Interviewer: Which surface of the target does the binder cover?

Designer: A mostly helical face of the flagellar protein FliT from Chitinimonas sp. BJB300, where a hydrophobic patch is bordered by polar and charged side chains. Every structure and outcome here is computed, and none has been checked by experiment.

Interviewer: The target sequence is: MAVSDTRLSDYTHLLELTQALLALARAEAWDTLLDAIPAQQAAMAATLRGNDALSNCPADIRAALTALIKQIDTANREVLERVTAWRTQVSAILEEINATRQNGKRISRAYGG

The starting binder, a nanobody, is: EVQLVESGGGLVQPGGSLRLSCAASDYISSFLYVGWYRQAPGKGREFVAAIFRAGLTVYADSVKGRFTISRDNSKNTVYLQMNSLRAEDTAVYYCAAEGEDGNGDLYWGQGTQVTVSS

Folding the sequences together gives this model.
Amino acid sequence: MAVSDTRLSDYTHLLELTQALLALARAEAWDTLLDAIPAQQAAMAATLRGNDALSNCPADIRAALTALIKQIDTANREVLERVTAWRTQVSAILEEINATRQNGKRISRAYGG
Amino acid sequence: EVQLVESGGGLVQPGGSLRLSCAASDYISSFLYVGWYRQAPGKGREFVAAIFRAGLTVYADSVKGRFTISRDNSKNTVYLQMNSLRAEDTAVYYCAAEGEDGNGDLYWGQGTQVTVSS
Repeated sequence: MAVSDTRLSDYTHLLELTQALLALARAEAWDTLLDAIPAQQAAMAATLRGNDALSNCPADIRAALTALIKQIDTANREVLERVTAWRTQVSAILEEINATRQNGKRISRAYGG
Repeated sequence: EVQLVESGGGLVQPGGSLRLSCAASDYISSFLYVGWYRQAPGKGREFVAAIFRAGLTVYADSVKGRFTISRDNSKNTVYLQMNSLRAEDTAVYYCAAEGEDGNGDLYWGQGTQVTVSS
């Protein structure tokens, strides 16, 4: 397979995996999203590993690869925004649980001795 | 024209730490991603780590858990914190970045030498 075809295939595969993460984030399917992250991370590393050979690709192919990475970046930004919002929500819930436990400890001290 | 300048390399004992810096002549936040590659003598360049504009980080398996990539936009700099260094980490480390201009060019720094030796 020519270097250009391999690079296009790698970027296209990465975009597909990233769009799958985004669909999971939009559906709030957090457990499934967490399970899918390692494959997407491996594909990103593999894709960036090949970038030392980009000088071997024609300029029009390099421009197409840049268009794909822009789409990947946009999708990653939305995944990160949604994951961050979810983590903030979980943190707020945990803080409420801790506050409830502290109130329970104060009540126990007052009544139990 | 975009220029990338690496610094922070040196000689360190196994188990030691170094922090590499990559300073850019343009706003670092304007790149789609900034990454680190390394090249040992007689070998091709090997991907190490990258940070995307959105903040997502990616690592090669050989450095996960030991290296951390980070970015400080106010200093226009990307860092690679390298801990628990091993002899096999000896290489020239290059910073690379892809601009958003759509022509697909990577900008490369000149490299900084990291040597891990007892």

Numbering sequentially along each chain, what touches what?

Designer: Binder Y33, F47, F52 and V58 cover the patch formed by target M44, A45, L48 and I69. CDR2 also reaches target D73, N76 and R77, while CDR3 meets target N51, L54, R62 and T66.

Interviewer: Binder V58, in CDR2, rests on target M44 and A45. If I introduce V58N, does binding go down?

Designer: Yes, predicted binding drops sharply, and no reliable bound arrangement emerges. A polar amide probably suits this greasy surface poorly.

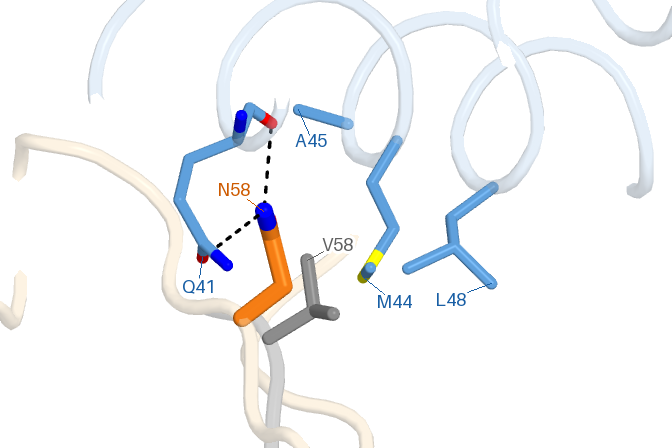
V58N near target M44, A45 and L48, with the old side chain gray, the new one orange and target residues blue. Dashes in these pictures mark polar contacts in a single prediction; the text counts only contacts that most of the models share.

Interviewer: Binder A54, also in CDR2, lies against target R77. How does A54I change binding?

Designer: It severely erodes predicted binding, leaving the nanobody's placement uncertain. There may be too little room for a large, branched side chain.

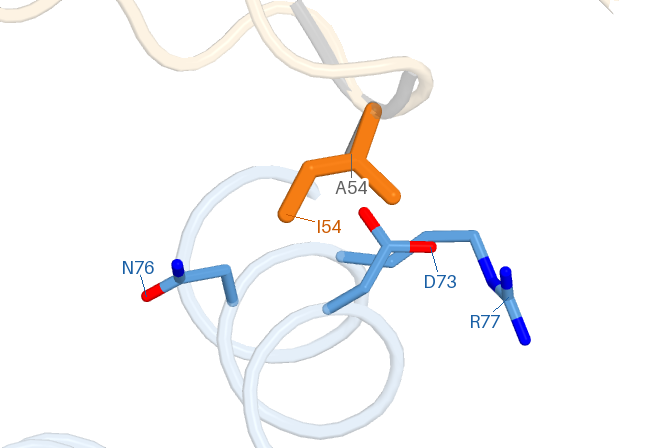
A54I laid onto the parent's pose, beside target D73, N76 and R77.

Interviewer: In CDR2, F52 contacts target M44, L48 and I69, while binder Y59 grazes target A45. Is F52W with Y59K bad news?

Designer: Yes, very bad news for predicted binding. No convincing complex forms. Tryptophan may crowd the patch, but the new lysine could share the blame.

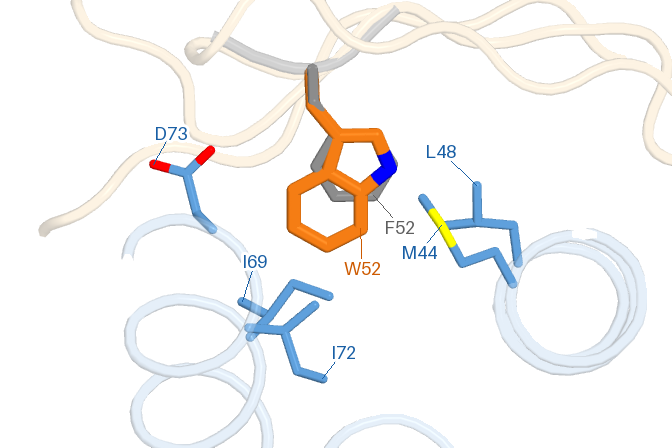
F52W overlaid on the parent's pose, with target M44, L48 and I69.

Interviewer: L32, in CDR1, touches target K70. Binder R53 forms a salt bridge with target D73, close to the like charge of target R77. Does the L32F, R53H variant gain or lose affinity?

Designer: It loses predicted affinity. Binder F32 reaches target Y11, I69, I72 and D73, and binder H53 hydrogen-bonds to target D73 and R77. However, the salt bridge goes, and binder Y33 and F52 both lose target I69. Those losses may outweigh the gains, though neither mutation can be singled out.

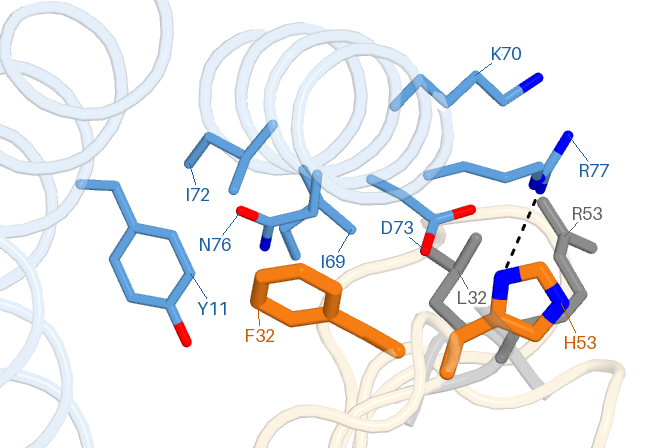
L32F and R53H among target Y11, I69, K70, D73 and R77.

Interviewer: Back to binder F52, on target M44, L48 and I69. Does F52M disrupt the association?

Designer: No, the modelled association improves, and this variant becomes the parent. Methionine keeps target M44 and I69 but gives up L48. Binder R53 gains packing against target D73, and binder A54 against target N76. A slimmer, flexible hydrophobe may let CDR2 settle more closely.

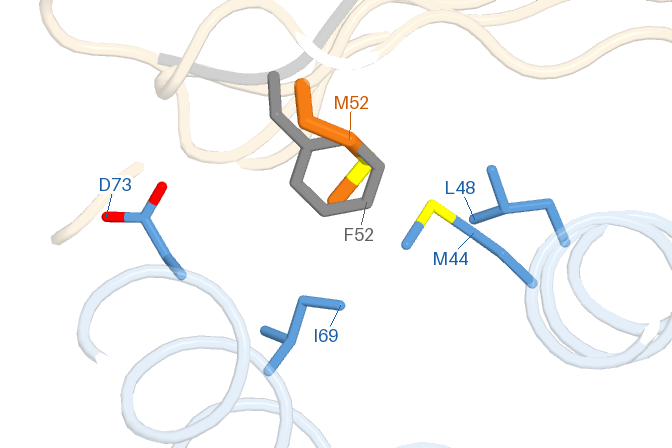
F52M with target M44, L48, I69 and D73.

Interviewer: Binder R53 pairs with target D73, and binder V58 covers target M44 and A45. If I introduce R53G and V58M, does binding fall?

Designer: Yes, it is predicted to fall steeply, with no dependable docking. Glycine removes the salt bridge and may loosen the loop, while methionine may be too long for its site. Either could be responsible.

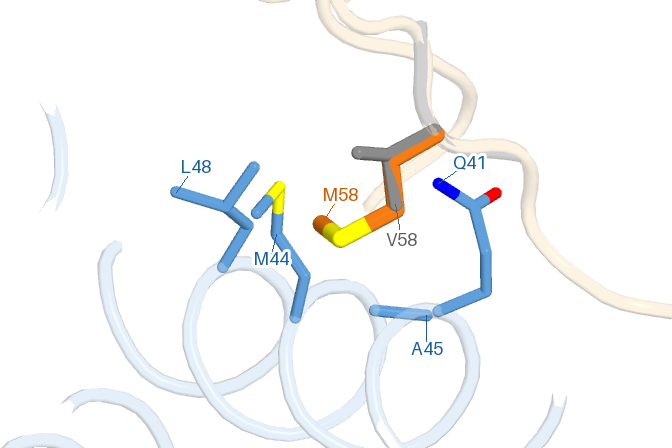
V58M superimposed on the parent's pose, near target M44, A45 and L48.

Interviewer: L106, in CDR3, sits against target N51 and L54. What does L106T do to binding?

Designer: It greatly weakens predicted binding, and the complex is no longer well defined. Threonine, shorter and more polar, probably cannot replace leucine's packing.

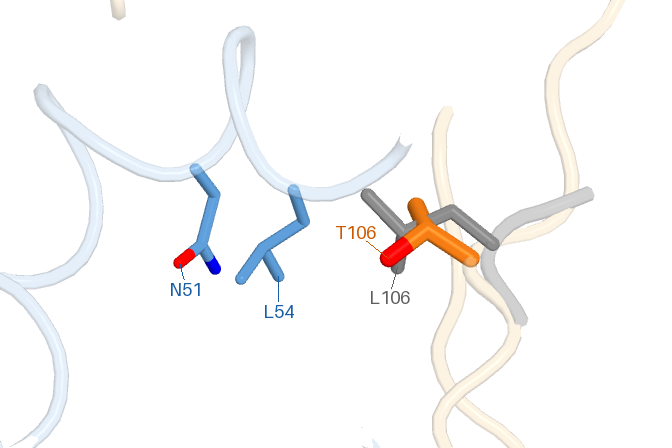
L106T beside target N51 and L54.

Interviewer: G55, in CDR2, makes no consistent contact with the target. Is G55I bad news?

Designer: Yes, expected binding is far worse, with no clear binding mode. Lost contacts don't explain it. The loop may need glycine's backbone freedom, or lack space for isoleucine.

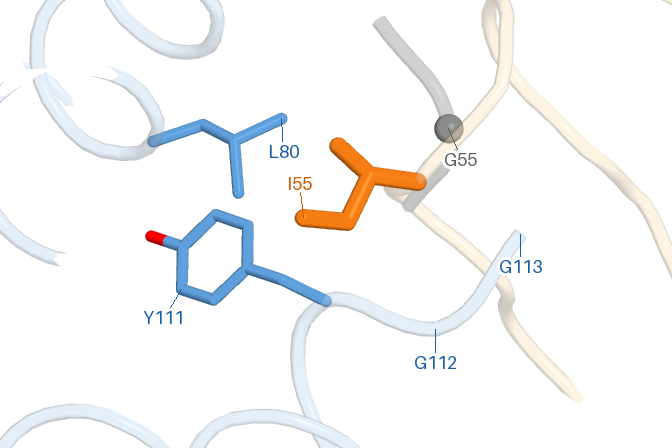
G55I laid onto the parent's pose, with target L80 and Y111.

Interviewer: Binder L32 leans on target K70, and N103, in CDR3, brushes target A59, R62 and A63. Does L32I with N103D gain or lose affinity?

Designer: It loses a great deal of predicted affinity. There is no trustworthy complex to inspect, and this pair alone cannot show which mutation matters.

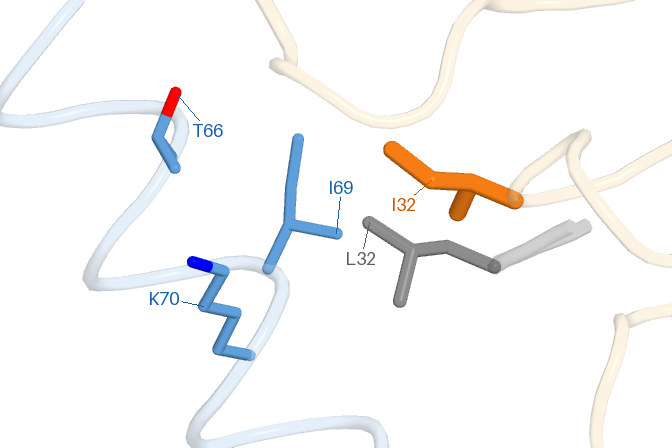
L32I near target T66, I69 and K70.

Interviewer: Does L32I alone, at that same contact with target K70, disrupt the association?

Designer: Yes, the modelled association is badly disrupted, again without a settled placement. So L32I is enough to cause such a loss. Branching next to the backbone may fit this loop poorly.

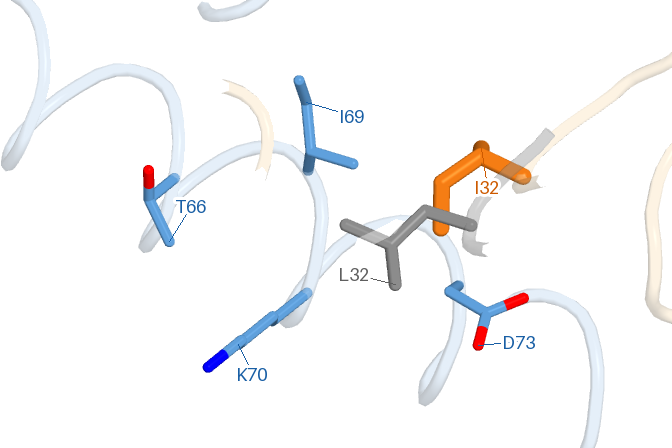
L32I with target T66, I69, K70 and D73.

Interviewer: Binder A54 now touches target N76 and R77, and its backbone hydrogen-bonds to target D73. If I introduce A54V, does binding go down?

Designer: Yes, predicted binding plunges, and no credible docking remains. Valine echoes isoleucine, suggesting that branched hydrophobes don't fit this polar spot.

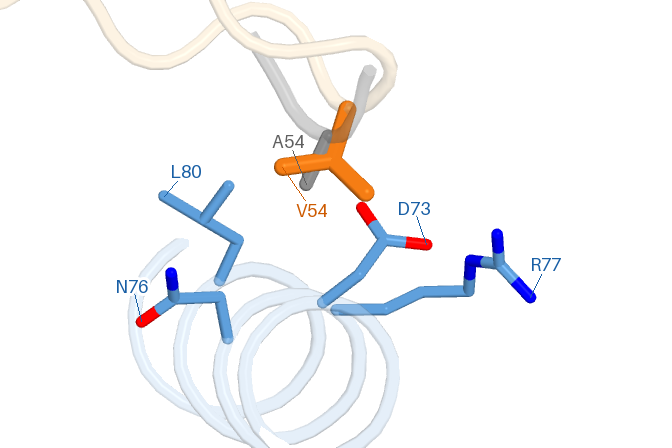
A54V beside target D73, N76, R77 and L80.

Interviewer: Take binder A54 again, against target D73, N76 and R77, and binder N103, skimming target R62. How do A54S and N103D together change binding?

Designer: They boost predicted binding, and both join the parent. Serine keeps alanine's contacts and adds a hydrogen bond to target D73. Binder D103 makes a salt bridge and a backbone hydrogen bond with target R62. Meanwhile, binder D105 trades target R62 for S55, and binder R53 loses its packing on target D73. Both new side chains seem to find complementary partners, so neither gets sole credit.

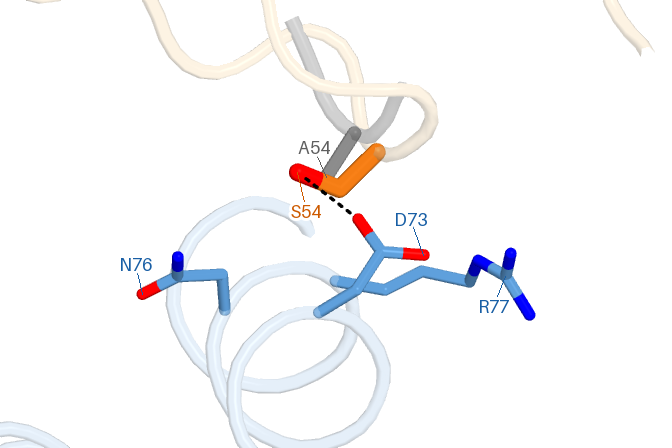
A54S with target D73, N76 and R77.

Interviewer: Binder R53 still has its salt bridge to target D73. Is R53K bad news?

Designer: No, it's good news for predicted binding, and it is carried forward. The salt bridge gives way to a backbone hydrogen bond with target D73, which binder M52 now also touches. The loop may seat better without arginine's broad tip, though the contacts don't fully explain the gain.

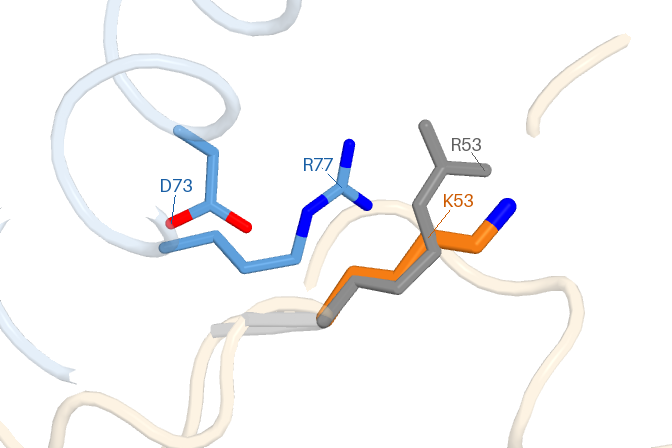
R53K beside target D73 and R77.

Interviewer: Binder S54 hydrogen-bonds to target D73 and lies against N76 and R77 on that helix. Does S54D gain or lose affinity?

Designer: It loses heavily in predicted affinity, and its position on the target becomes unclear. Aspartate is larger than serine and is probably repelled by target D73.

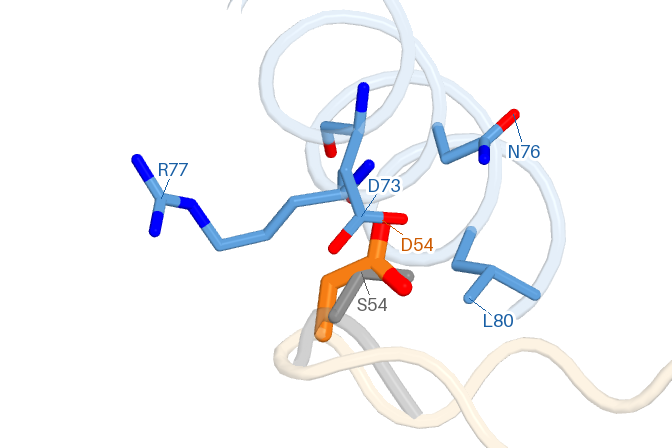
S54D overlaid on the parent's pose, near target D73, N76 and R77.

Interviewer: G104, in CDR3, only lightly touches target L54, R62 and T66. Does G104L disrupt the association?

Designer: Yes, the prediction is severe disruption, with no well-defined complex. A side chain here may distort the loop between binder D103 and D105.

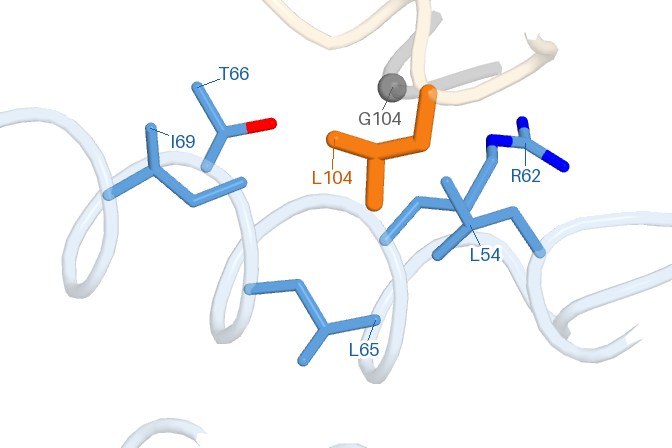
G104L among target L54, R62, L65 and T66.

Interviewer: If I introduce G104W at that same glancing contact, does binding go down?

Designer: Yes, computed binding drops far below the parent's, again without a reliable arrangement. Both bulky replacements fare badly, suggesting a need for glycine's small size or flexibility.

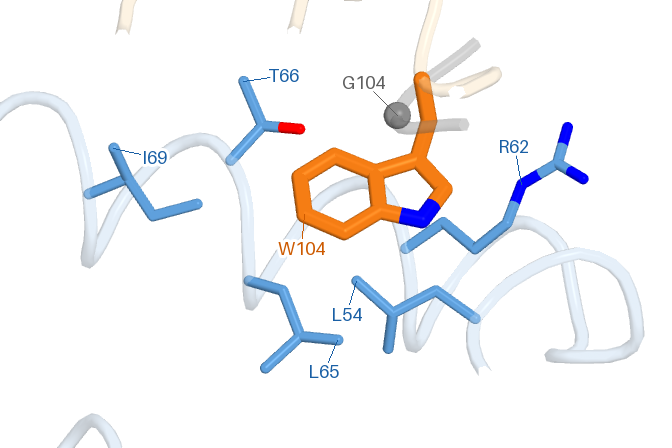
G104W among target L54, R62, L65 and T66.

Interviewer: Which design is best overall?

Designer: The one carrying F52M, R53K, A54S and N103D. Its predicted binding is far better than the starting design's, and its interface is modelled with confidence.

Its sequence is: EVQLVESGGGLVQPGGSLRLSCAASDYISSFLYVGWYRQAPGKGREFVAAIMKSGLTVYADSVKGRFTISRDNSKNTVYLQMNSLRAEDTAVYYCAAEGEDGDGDLYWGQGTQVTVSS

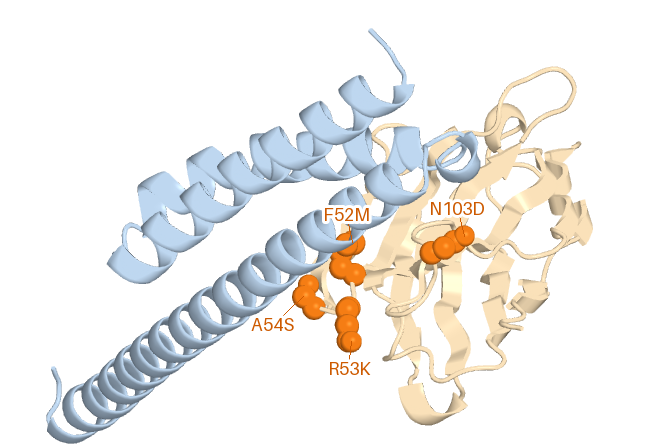
The final complex, target pale blue and binder pale orange, with side chains that differ from the start as orange spheres.

Interviewer: What does this target want from a binder?

Designer: The predictions favor hydrophobic cover over target M44, A45, L48 and I69, supplied by binder Y33, F47, a flexible M52 and a compact V58. They also favor keeping binder L106 against target N51 and L54, and binder L32 against target K70.

Around that core, they favor matched polar partners: binder K53 and a small, hydrogen-bonding S54 at target D73, and an acidic binder D103 at target R62. The serine and aspartate are supported only as a pair.

On the binder, the predictions argue against branched hydrophobes or an acid at 54, polar replacements at 58 and 106, and isoleucine at 32. They also favor keeping G55 and G104, where bulky side chains fare badly even though the glycines make little contact with the target.